The target was mouse B box and SPRY domain-containing protein (Bspry): SPLLTQLWAASVLGSLSGVEEVLIDERTVSPLLHLSEDRRTLTFIAKKSKVCSDEPERFDHWPNALAATAFQTGLHAWIVNVKHSCAYKVGVASDQLPRKGSGNDCRLGHNAFSWVFSRYDQEFCFSHNGYHEPLPLLRCPAQLGMLLDLQAGELVFYEPASGTVLHIHRASFPQVLFPVFAVADQLISIVRGPLAT

The starting binder was a nanobody, numbered sequentially rather than by an antibody scheme: EVQLVESGGGVVQPGGSLRLSCAASGFTFSSYAMYWYRQAAGIERELIASIYSGGSTNYVDSVKGRFTISRDNSENTMYLQMNSLRAEDTGLYYCASRDIPTGWTTEYDFDYWGQGTLVTVSS

The site on Bspry combined strands and loops. Its P63, A87, Y88, Y120 and A184 offered a largely nonpolar patch, with basic K89 and R107 and acidic D121, E123 and D185 available as polar partners. All structures and effects on binding here were computed, so they are plausible guesses rather than measurements.

Round 1 tried P101Y+T102E+E107P in the binder's CDR3 loop. P101 and T102 had only grazed target Y120, and E107 had no steady partner. Predicted binding was far weaker than for the start. The model could not place the mutant reliably, leaving no contacts to interpret, though removing one proline and adding another may have reshaped the loop.

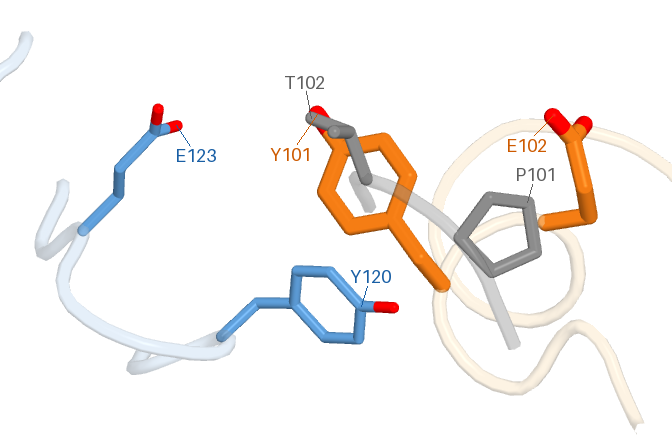
P101Y+T102E near target Y120 and E123, with old side chains gray, new ones orange and target residues blue. Only one of the repeated predictions is pictured each time, with dashes for its possible hydrogen bonds; the text counts only contacts that most of the models share.

Round 2, again from the start, combined I100F+P101Y+T102E. The backbone of I100 had hydrogen-bonded to target Y120, which the other two brushed. This design underperformed in silico. F100 met target W62 and P63, Y101 lay against target Y120, and E102 formed salt bridges with target K89 and R107. However, binder W104 lost its backbone bond to target R107, so the additions may have come at the expense of existing contacts.

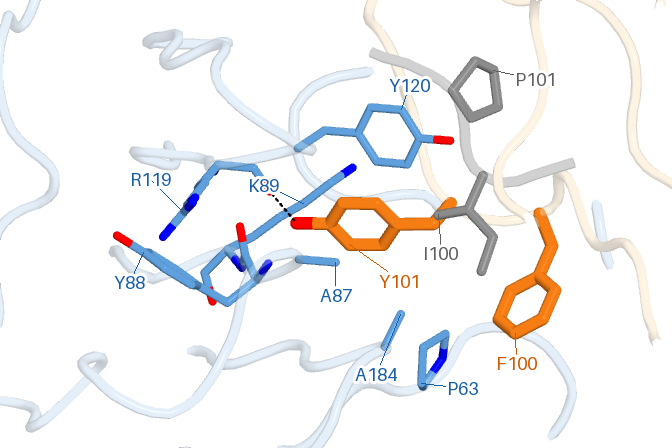
I100F+P101Y, with the old binder laid onto the new pose, near target P63, K89 and Y120.

Round 3 made P101Y+T102K at the same two positions bordering target Y120. It scored below the start. Y101 found no lasting partner and K102 merely skimmed that tyrosine, so the contacts did not explain the decline.

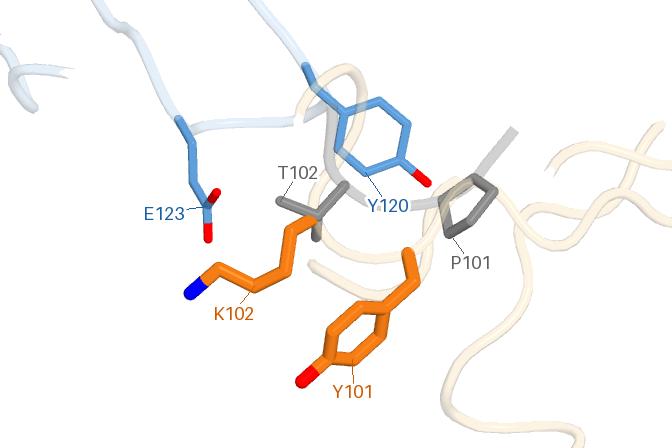
P101Y+T102K beside target Y120 and E123.

Round 4 moved along CDR3 with W104H+T105D+T106W. W104 had covered the target's nonpolar patch, while both threonines lightly touched target R107, and T106 also target W62. The mutations were predicted to stabilize the complex, and this became the best design so far.

In a shifted pose, W106 took over the patch, contacting target P63, A87, Y88, K89, Y120, A182 and A184. H104 hydrogen-bonded to target E123. D105 formed salt bridges with target K89 and R107, as did binder E107, and D105 also bonded to target H110. The combination probably helped by keeping a large ring on the patch while bringing negative charge to its basic neighbors.

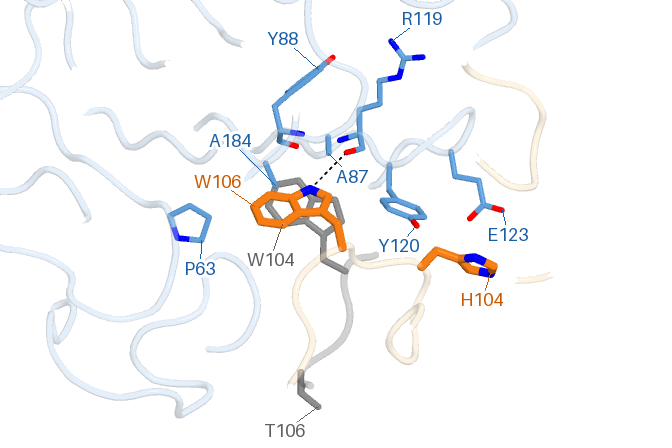
W104H+T106W, with the old binder laid onto the new pose, among target P63, Y88, Y120, E123 and A184.

Round 5 added Y35H+P101T+T102R+H104Y+E107T. Y35, in CDR1, and T102 had lacked steady contacts, and P101 had grazed target R107. H104 had held target E123, while E107 had its two salt bridges and rested against target W62. The result scored slightly above the round 4 design and was carried forward. Y104 now lay against target C125 and H132, and binder D99 gained a hydrogen bond to target Y120. The other new side chains touched little or nothing. Fresh packing may have offset the lost salt bridges, but no single mutation could be credited.

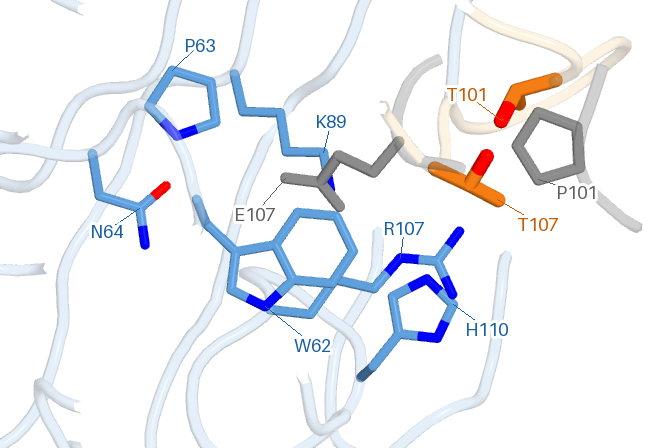
E107T+P101T near target W62, P63, K89, R107 and H110.

Round 6 tested S56K+T107L+Y108A. In CDR2, S56 had hydrogen-bonded to target R119 and D121 and sat against target C86. T107 had made only glancing contacts, and Y108 had leaned on target L32 and F44. The mutant was predicted to bind much more weakly than the best design so far. The pose moved, K56 bonded to the backbone of target H84, L107 reached target Y120 and A184, and A108 had no steady contact. Likely costs were the loss of serine's compact polar network and of the tyrosine's packing.

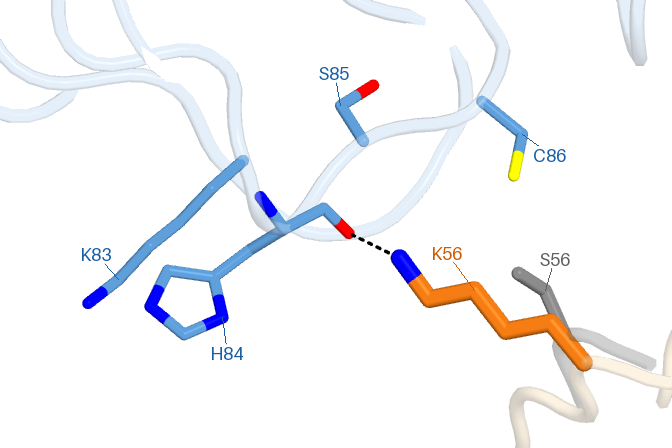
S56K, with the old binder laid onto the new pose, near target K83, H84, S85 and C86.

Round 7 introduced D99I+Y104W+W106F. D99 had bonded to target Y120, Y104 had touched target C125 and H132, and W106 had occupied the nonpolar patch. Predicted binding hardly changed, and the round 5 design stayed. I99 contacted target Y120 and A184, W104 extended to target H110, and F106 kept most of the patch, suggesting that either aromatic position could accept a different ring.

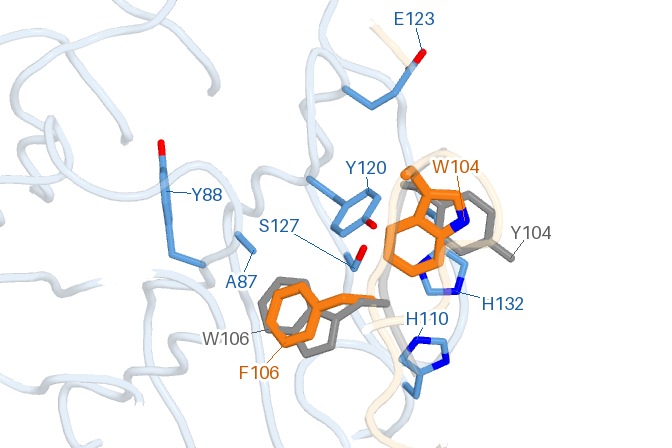
W106F+Y104W among target A87, Y88, H110, Y120 and H132.

In round 8, I100T+Y104H changed an isoleucine without a steady partner and the ring beside target C125 and H132. It scored level with the best design so far and was not kept. T100 hydrogen-bonded to target Y120, and H104 retained the packing while bonding to target H132. Losses elsewhere, including binder Y52 against target D185, may have cancelled these gains.

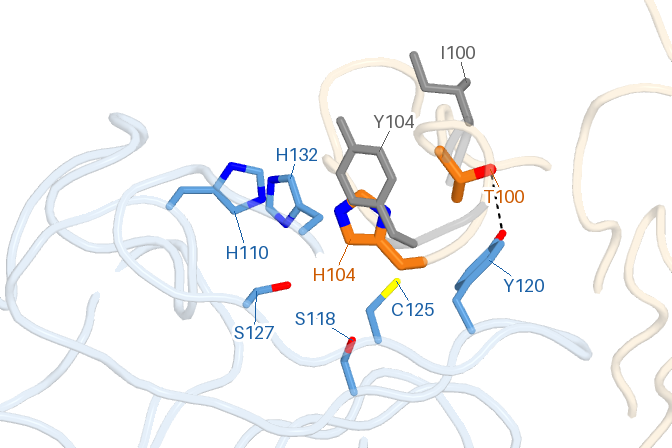
Y104H+I100T near target Y120, C125 and H132.

Round 9 paired T101Y+Y104W, where T101 had brushed target Y120 and Y104 had met target C125 and H132. In silico it was a tie, so neither mutation was retained. Y101 remained marginal, while W104 added contacts with target H110 and S118. A larger ring at 104 apparently fitted without offering a clear advantage.

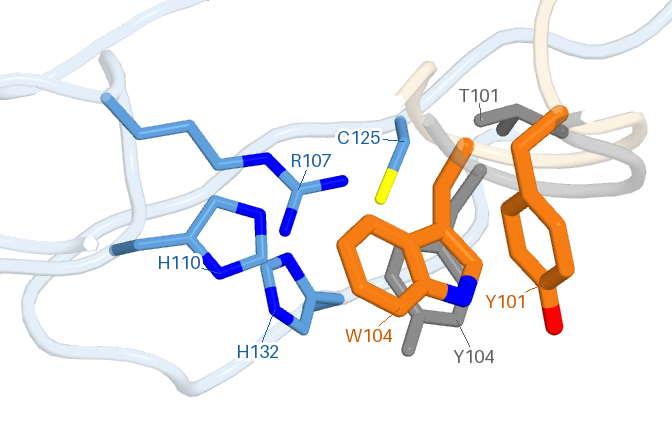
Y104W+T101Y near target R107, H110, C125 and H132.

Round 10 made T101S alone, removing a methyl group from a residue at the fringe of target Y120. This was predicted to bind slightly more tightly and became the best design so far. S101 settled against that tyrosine, perhaps because an unbranched side chain could approach it more easily.

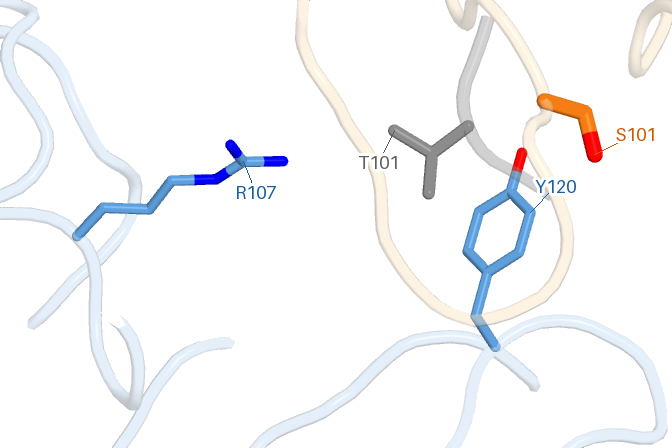
T101S beside target R107 and Y120.

Round 11 tried Y32N+S101Y. Binder Y32, in CDR1, had no stable contact, whereas S101 had rested on target Y120. The pair was predicted to destabilize the complex greatly. The binder shifted, N32 only grazed target D121, and neither Y101 nor binder Y52 packed against target Y120. Y32 might have supported the loops from within the nanobody, though its effect was not isolated.

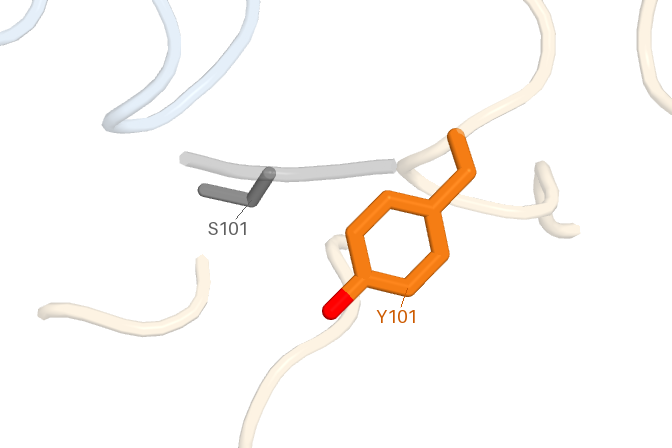
S101Y, with the old binder laid onto the new pose and no target residue near enough to draw.

Round 12 used S31R+S101Y, changing an unengaged CDR1 serine and the serine on target Y120. Predicted binding matched the round 10 design, which remained in place. R31 found no partner, but Y101 contacted target Y120 and E123. Tyrosine could thus be tolerated here, making Y32N the likelier cause of the previous drop.

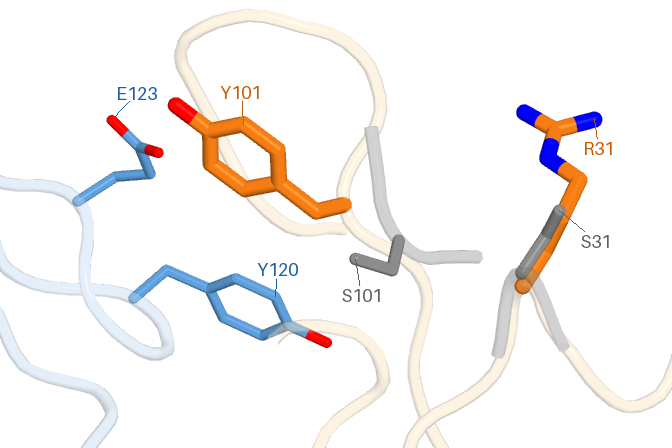
S101Y+S31R, shown with target Y120 and E123.

Round 13 brought I100L+S101K+R102S. Of the old residues, only S101 had a steady contact, with target Y120. The mutant scored about the same as the best design so far and was set aside. K101 kept that packing and added a salt bridge to target E123, while its neighbors scarcely reached Bspry. The charge pair may have only repaid the cost of displacing water.

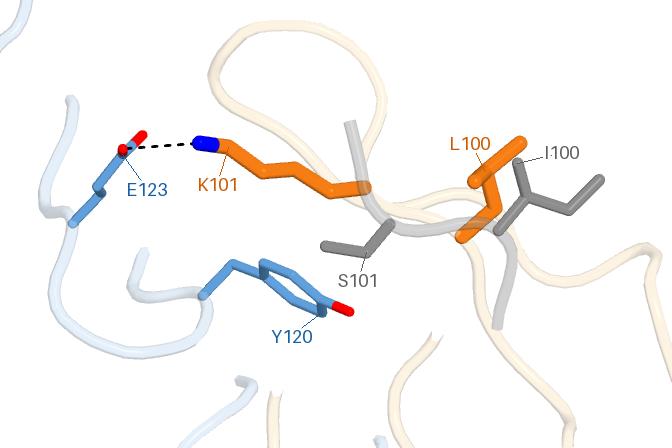
S101K+I100L near target Y120 and E123.

Round 14 made S97R+R102S, at two CDR3 positions without steady target contacts. It probably underperformed in silico and was dropped. Neither replacement engaged Bspry, but hydrogen bonds from binder L47 to target Q186 and from binder R98 to target A46 disappeared. A bulky arginine at the loop's base may have disturbed them indirectly.

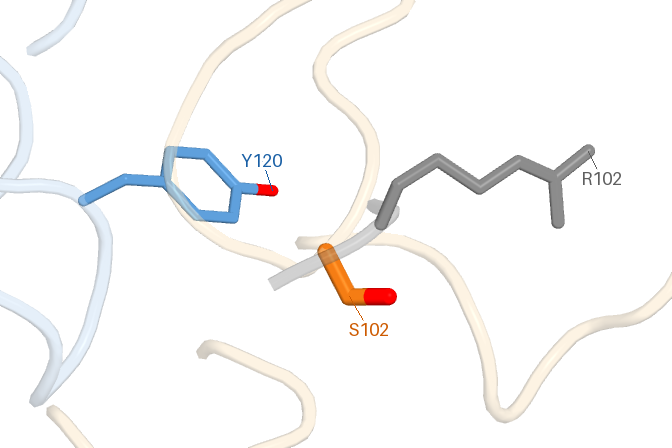
R102S, shown with target Y120.

Round 15 tested A33V+D99V, in CDR1 and CDR3, where both old residues had lightly touched target Y120. Predicted binding was essentially unchanged, and the pair was not adopted. V33 stayed peripheral, while V99 met target Y120 and A184. As in round 7, nonpolar contact at 99 came with no evident net benefit.

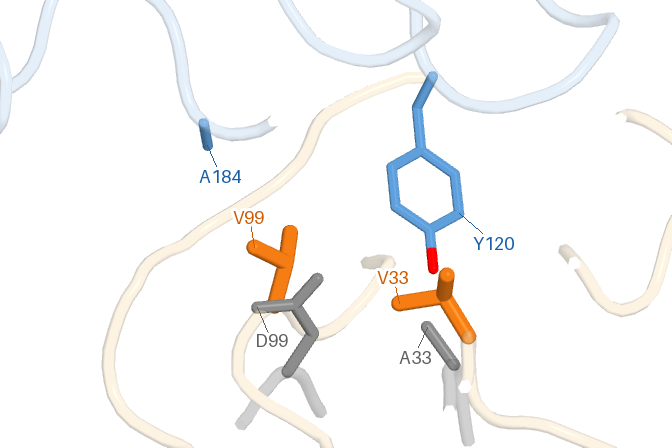
D99V+A33V near target Y120 and A184.

The overall best was the round 10 design, carrying Y35H+P101S+T102R+W104Y+T105D+T106W+E107T. It scored far above the start, with a confidently modelled interface: EVQLVESGGGVVQPGGSLRLSCAASGFTFSSYAMHWYRQAAGIERELIASIYSGGSTNYVDSVKGRFTISRDNSENTMYLQMNSLRAEDTGLYYCASRDISRGYDWTYDFDYWGQGTLVTVSS

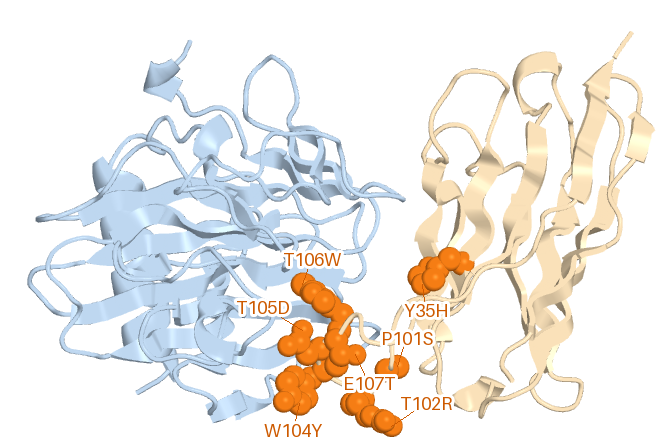
The whole final complex, with Bspry pale blue, the binder pale orange and side chains differing from the start as orange spheres.

What did this target want from a binder? The predictions favored a large aromatic at binder position 106 on the nonpolar patch, an acid at 105 facing target K89 and R107, and a ring at 104 against target C125 and H132. They slightly preferred serine to threonine at 101, beside target Y120. The favored design also kept Y108 on target L32 and F44, and the CDR2 hydrogen bonds of Y52, S56 and N58 around target D121 and D185.

The predictions argued against combinations that enlarged binder S56 while trimming Y108, replaced Y32, or put proline at 107. Bulky or charged additions at binder positions 100 to 102 brought no reliable predicted gain, even when they made new contacts.